# Side-chain changes in a nanobody modelled against a CBS domain

Target, a CBS domain from Natranaeroarchaeum, possibly part of a larger protein: MQVKDCMTSPVVTVSPTDTVHDAMGTMLAEHVGSVVVMDGEPVGILTRSDVLRDIYRNGADVAETRVQDIMSTELVTISPCDSVDKALHEMELHGIKKLPVVGQGLVGIVTLADIGRNRSERVIKVQNARTD

Starting nanobody: QVQLVESGGGLVQAGGSLRLSCAASGSISKKYVTGWYRQAPGKQRELVATISSSGSTLYADSVKGRFTISRDNAKNTVYLQMNSLKPEDTAVYYCRHRDFSGGGIDSYWGQGTQVTVSS

Predicted structure:
Amino acid sequence: MQVKDCMTSPVVTVSPTDTVHDAMGTMLAEHVGSVVVMDGEPVGILTRSDVLRDIYRNGADVAETRVQDIMSTELVTISPCDSVDKALHEMELHGIKKLPVVGQGLVGIVTLADIGRNRSERVIKVQNARTD
Amino acid sequence: QVQLVESGGGLVQAGGSLRLSCAASGSISKKYVTGWYRQAPGKQRELVATISSSGSTLYADSVKGRFTISRDNAKNTVYLQMNSLKPEDTAVYYCRHRDFSGGGIDSYWGQGTQVTVSS
Repeated sequence: MQVKDCMTSPVVTVSPTDTVHDAMGTMLAEHVGSVVVMDGEPVGILTRSDVLRDIYRNGADVAETRVQDIMSTELVTISPCDSVDKALHEMELHGIKKLPVVGQGLVGIVTLADIGRNRSERVIKVQNARTD
Repeated sequence: QVQLVESGGGLVQAGGSLRLSCAASGSISKKYVTGWYRQAPGKQRELVATISSSGSTLYADSVKGRFTISRDNAKNTVYLQMNSLKPEDTAVYYCRHRDFSGGGIDSYWGQGTQVTVSS
């Protein structure tokens, strides 16, 4: 199974200079827990956990906090033609659950949940097939 | 407040190698992305490779496997090792440093260094 077979597209993105408030609005509107931070190309990633951590630890005013202030620049990427096993390895190695998928530009995002869902669906289909 | 000095360009035969250097001086933040872009005559400037303050790298498809970006933190210098050079790699190569710790995105460009790959 290749990353392109289970990735989400199009990718939800924000700008480094957007406020965290607006990025939270984007996450809610798009039903995502993370966004890729773009400045021509990917420069970072912002997650719900990053936002919660900043509010909790710093008492942050999200209307005055910019995405670039709290985003991670640890942006590990994967190719759409790479195997999902490689993606799982990269996630484990870097302690992350989401990878931007880069081919000719940013083409998607793959999450641990996406990979798990696709593997569980395969098992369910095999189990159901053997009863008929 | 960041000044960039590129070096290492020149003329090389196809299949050869060059190493570009981008030395940064001034106030370097903890959060940044430094990279290389290139512009061939009559073409738009394109991304070649980036390296973040966290050490994460990104490569354009056209250079993946041939070029390697790296950073010496002690010298605030980013390198682009270019192997297996092709005539289509001929361009002016620019270093760009983006600093994410200021009031906006502070973006700095080098003056450019010419790379010419002859057949």

Numbering is sequential along each chain and follows no antibody scheme. All structures and binding outcomes here are computed predictions, and none comes from an experiment.

The target site consists mostly of loops, including Pro16 and Thr17, the acidic Asp39 and Glu41, and Thr73 to Leu75. Helical Gln68 and strand residues Val43 and Val102 complete the main surface. The nanobody meets it with all three complementarity-determining regions (CDRs) and part of its framework. Each design modifies the running best, initially the starting nanobody, and is compared with it.

## Design 1

With p.Ser52Leu and p.Leu58Pro in CDR2, computed binding goes down sharply. Ser52 lies against target Thr73 and hydrogen-bonds to its backbone, while Leu58 rests on target Glu41 and Val102. The variant has no reliable pose. Leucine cannot replace the hydroxyl, and proline may distort the backbone, but their effects cannot be separated.

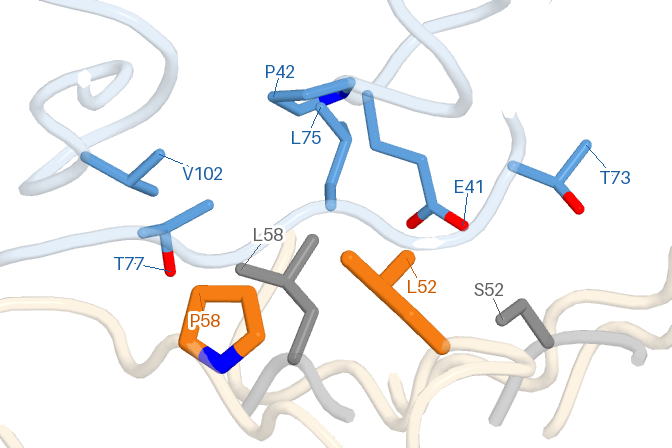
The changes p.Ser52Leu and p.Leu58Pro are shown near target Glu41, Thr73 and Val102, with old side chains gray, new ones orange and target residues blue. These views use one predicted model apiece and draw its polar contacts as dashes; the text goes by what most predictions agree on, which may be fewer bonds.

## Design 2

Combining p.Ser53Pro in CDR2 with p.Gly104Ala in CDR3 sends computed binding far down. Ser53 hydrogen-bonds to target Thr73, and the Gly104 backbone to target Gln68. Both substitutions restrict backbone freedom, so either could explain why the model cannot place the variant confidently.

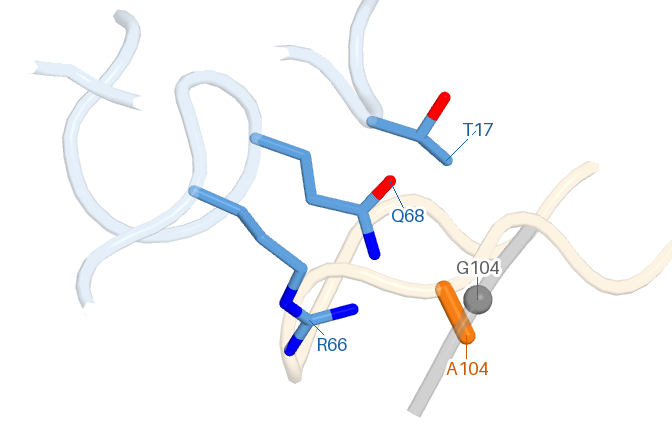
The change p.Gly104Ala is overlaid on the earlier pose beside target Thr17, Arg66 and Gln68.

## Design 3

The CDR2 change p.Ser54Gly makes computed binding go up. Ser54 hydrogen-bonds to target Thr73 and leans on Glu74, whereas Gly54 bonds to Glu74 through its backbone.

The surrounding contacts shift too. Binder Ser52 and Ser53 give up their hydrogen bonds to target Thr73, and Ser56 loses its bond to the target's Leu75 backbone. In exchange, Ser52 and the Ser56 backbone bond to target Glu74, and binder Val33 settles against Thr73. Glycine plausibly lets the loop gather its hydrogen-bond donors around the acidic side chain. This design becomes the running best.

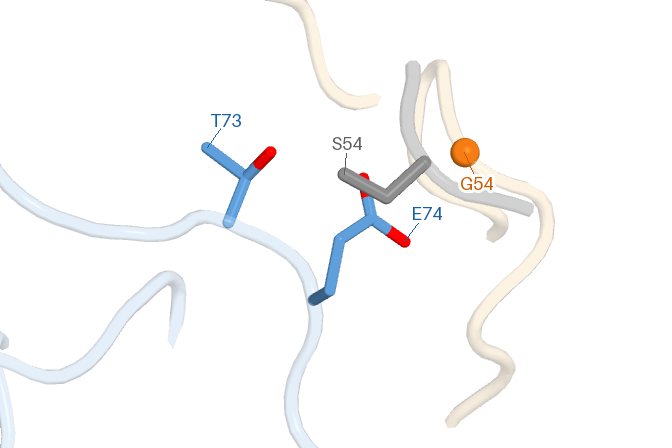
The change p.Ser54Gly is shown beside target Thr73 and Glu74.

## Design 4

Computed binding goes down steeply with p.Ser52Asp in CDR2. Ser52 touches target Thr73 and hydrogen-bonds to Glu74. Aspartate would put a negative charge beside that glutamate, a likely reason why no dependable pose emerges.

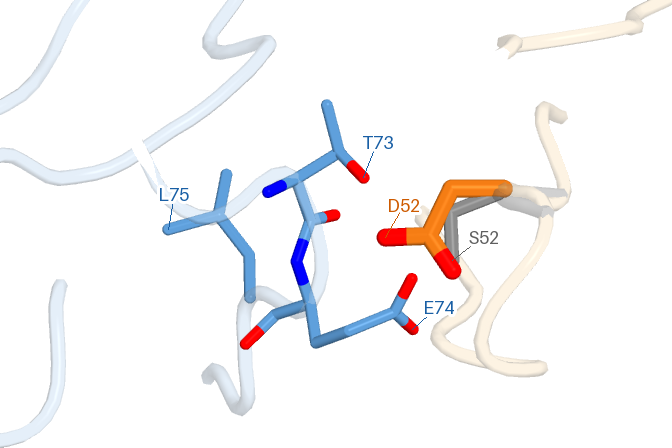
The change p.Ser52Asp is overlaid on the earlier pose near target Thr73, Glu74 and Leu75.

## Design 5

The CDR2 pair p.Gly54Arg and p.Ser56Tyr brings computed binding down by a large margin. Gly54 and Ser56 both hydrogen-bond to target Glu74, and Ser56 also contacts Leu75. The variant's placement is uncertain. Although arginine complements glutamate in charge, either bulky side chain may disrupt this close fit.

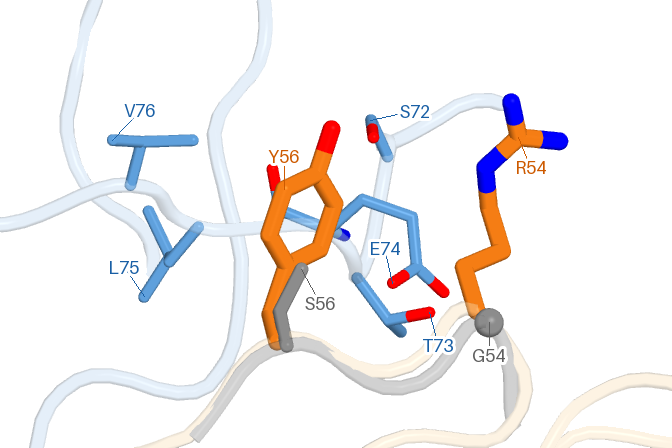
The changes p.Gly54Arg and p.Ser56Tyr are overlaid on the earlier pose along target Ser72 to Val76.

## Design 6

After p.Arg96Asp in CDR3, computed binding goes far down. Arg96 only grazes target Asp39, so direct contact explains little of the loss. The variant lacks a credible pose, perhaps because reversing the charge creates repulsion near target Asp39 and Glu41.

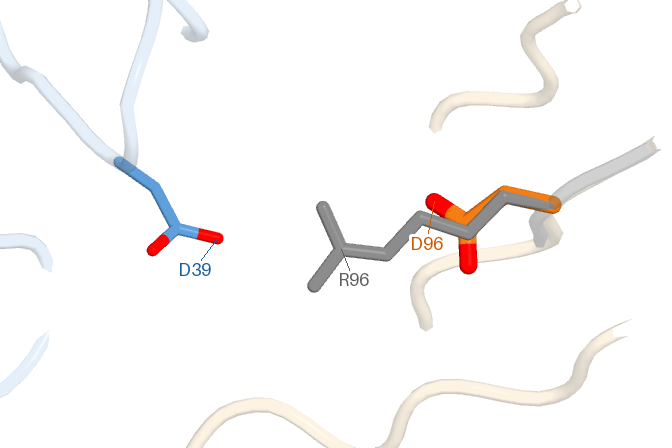
The change p.Arg96Asp is overlaid on the earlier pose near target Asp39.

## Design 7

With p.Phe100Val in CDR3, computed binding goes down heavily. Phe100 nestles among target Pro16, Val43, Gln68, Met71 and Thr73, and its backbone hydrogen-bonds to Gln68. The model finds no convincing arrangement for the variant. Valine is also hydrophobic, but is probably too small to cover this patch.

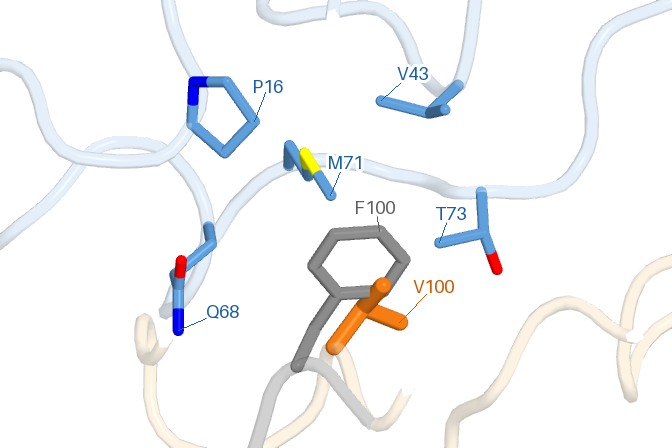
The change p.Phe100Val is overlaid on the earlier pose among target Pro16, Val43, Gln68, Met71 and Thr73.

## Design 8

Pairing p.Gly54Asn in CDR2 with p.Ile105Met in CDR3 drives computed binding sharply down. The Gly54 backbone bonds to target Glu74, and Ile105 sits against target Pro16 and Thr17. Asparagine could disturb the CDR2 turn, or flexible methionine could fit less snugly than isoleucine. No trustworthy pose is available, and the cause remains open.

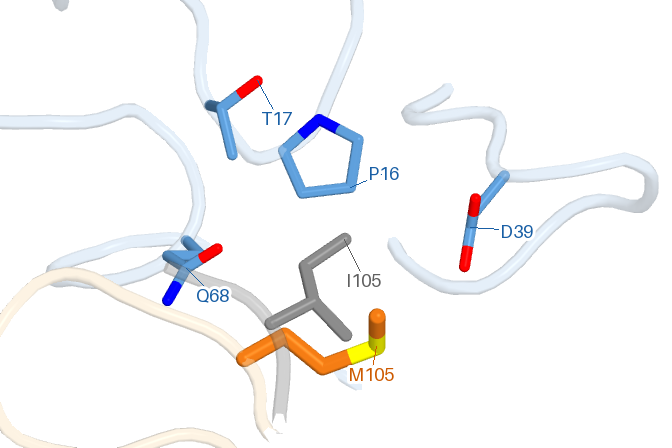
The change p.Ile105Met is overlaid on the earlier pose near target Pro16, Thr17, Asp39 and Gln68.

## Design 9

For p.Gly104Thr in CDR3, computed binding goes down greatly. Thr104 keeps glycine's backbone hydrogen bond to target Gln68, so the local contact does not explain the drop.

The differences appear elsewhere. Binder Ser52 and Gly54 switch their hydrogen bonds from target Glu74 to Thr73, Ser53 regains its bond to Thr73, and Val33 loses touch with that residue. A branched side chain may strain CDR3 and shift how the whole nanobody sits.

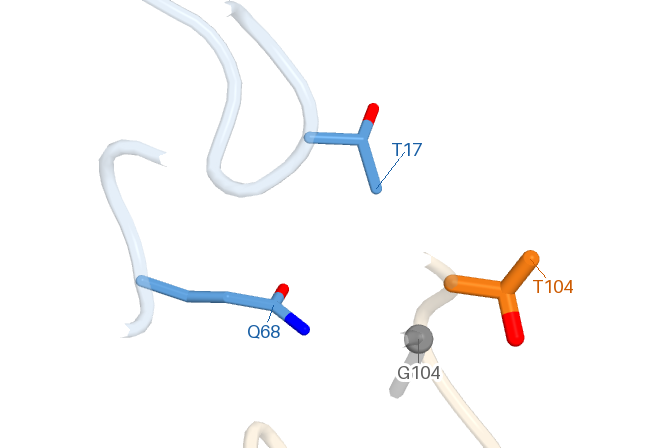
The change p.Gly104Thr is shown near target Thr17 and Gln68.

## Design 10

Computed binding goes up with p.Val33Ile in CDR1 and p.Tyr59His in CDR2. Val33 contacts target Thr73, while the longer Ile33 also reaches target Val43, extending the nonpolar contact. Tyr59 merely brushes target Val102, and His59 makes no persistent contact. The contacts point toward Ile33, though this comparison cannot assign credit. Both changes enter the running best.

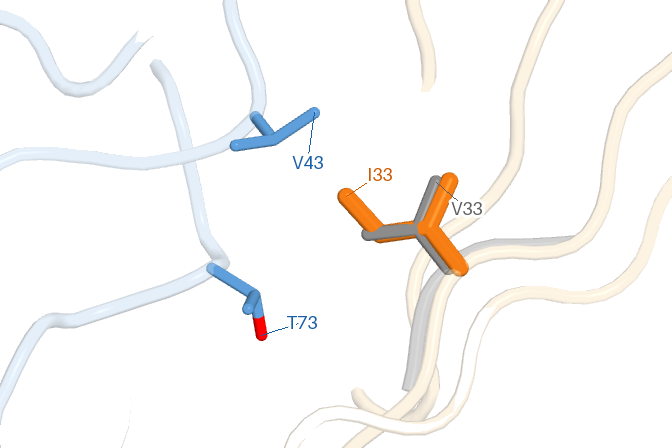
The change p.Val33Ile is shown beside target Val43 and Thr73.

## Design 11

Introducing p.Ser53Ile in CDR2 makes computed binding go down. Ser53 lies at the fringe of target Thr73 and Glu74, and Ile53 only skims Glu74. Binder Ser52 also loses its packing against target Thr73, and Arg96 loses the salt bridge it makes to target Asp39 in the running best. The hydrophobic bulk appears to unsettle other contacts without finding a partner.

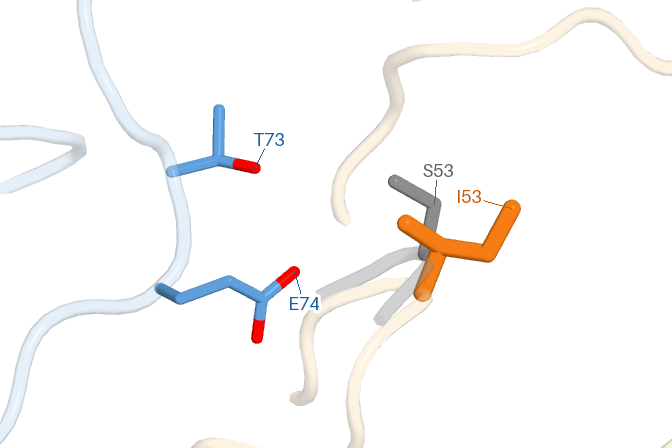
The change p.Ser53Ile is shown near target Thr73 and Glu74.

## Design 12

Together, p.Gly55Lys in CDR2 and p.Gly103Leu in CDR3 take computed binding far down. Gly55 has only marginal contact with target Glu74, as does Gly103 with target Arg66. These contacts do not explain why the variant cannot be placed reliably. Either glycine may instead support its loop's shape.

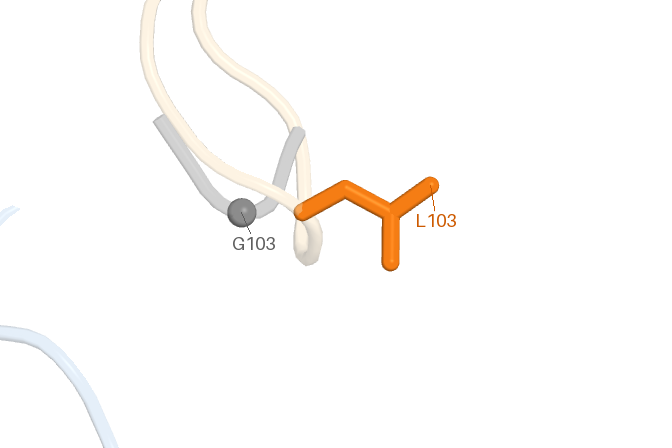
The change p.Gly103Leu is overlaid on the earlier pose, with no target residue near enough to draw.

## Design 13

With p.Arg98Asn in CDR3, computed binding goes down markedly, leaving no secure pose. Arg98 forms salt bridges with target Asp39 and Glu41 and hydrogen-bonds to the Asp39 backbone. Short, neutral asparagine probably lacks both the reach and the charge this acidic loop calls for.

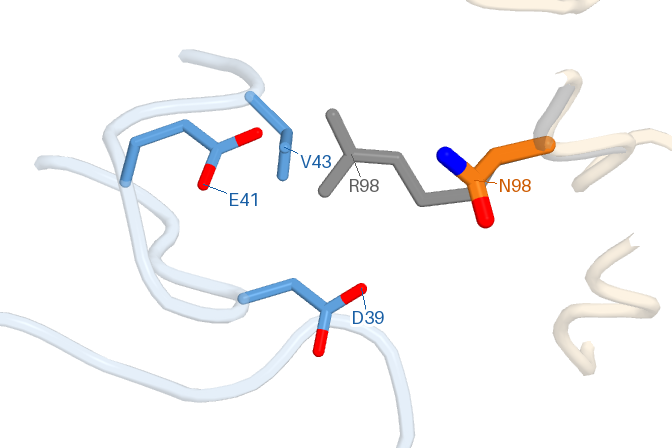
The change p.Arg98Asn is overlaid on the earlier pose near target Asp39, Glu41 and Val43.

## Design 14

The CDR1 reversion p.Ile33Val brings computed binding down. Valine keeps the contact with target Thr73 but no longer reaches Val43. Because binder His59 remains, this isolates a predicted benefit of Ile33, probably from its extra nonpolar reach. The contribution of His59 is still unknown.

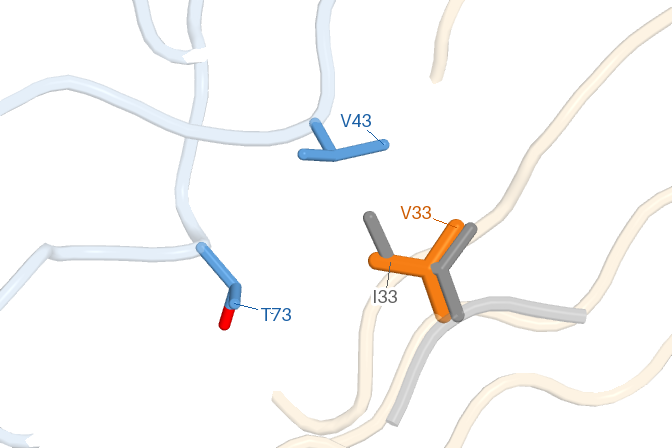
The change p.Ile33Val is shown beside target Val43 and Thr73.

## Design 15

Under p.Gly103Ser and p.Gly104Leu in CDR3, computed binding goes down sharply. Gly103 scarcely meets target Arg66, while the Gly104 backbone bonds to target Gln68. The variant's pose is unresolved. The loss fits a loop with little tolerance for side chains, although neither change is isolated here.

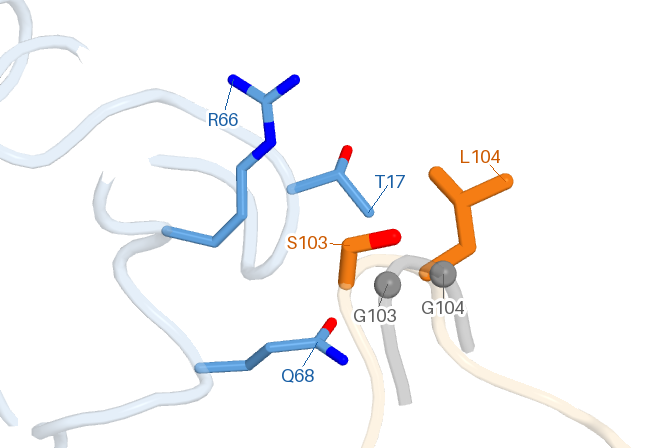
The changes p.Gly103Ser and p.Gly104Leu are overlaid on the earlier pose near target Thr17, Arg66 and Gln68.

## The best design

Design 10 is the best overall, carrying p.Val33Ile, p.Ser54Gly and p.Tyr59His. Its computed binding is far above that of the starting nanobody, and its interface is predicted with moderate confidence.

Final sequence: QVQLVESGGGLVQAGGSLRLSCAASGSISKKYITGWYRQAPGKQRELVATISSGGSTLHADSVKGRFTISRDNAKNTVYLQMNSLKPEDTAVYYCRHRDFSGGGIDSYWGQGTQVTVSS

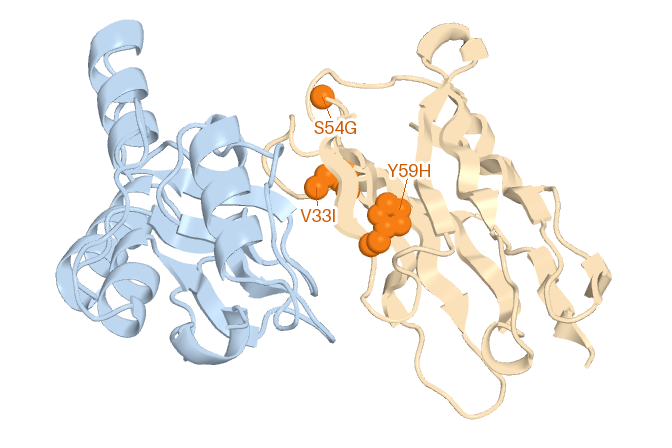
The final complex is shown with the target pale blue, the binder pale orange and side chains that differ from the start as orange spheres.

## What this target favors

The predictions favor a large hydrophobic side chain such as Phe100 on the target patch around Pro16, Val43 and Met71, with binder Ile33 spanning target Val43 and Thr73. They favor positive charge from binder Arg96 and Arg98 facing target Asp39, with Arg98 also reaching Glu41. Around target Glu74, small binder residues fare best: Ser52, Gly54 and Ser56 offer hydroxyl and backbone hydrogen bonds. Binder Gly104 is preferred where the CDR3 backbone meets target Gln68.

Binder Lys31, Tyr37, Leu47 and Asp61 also contact the target but are never varied, and Leu58 and Ile105 are changed only in pairs, so their requirements are less certain.

The predictions argue against acidic residues at binder positions 52 and 96, shrinking Ile33 or Phe100, neutralizing Arg98, and adding bulk at positions 53 or 104. Paired changes also suggest caution with proline in CDR2 and with replacing the other glycines tested in CDR2 and CDR3.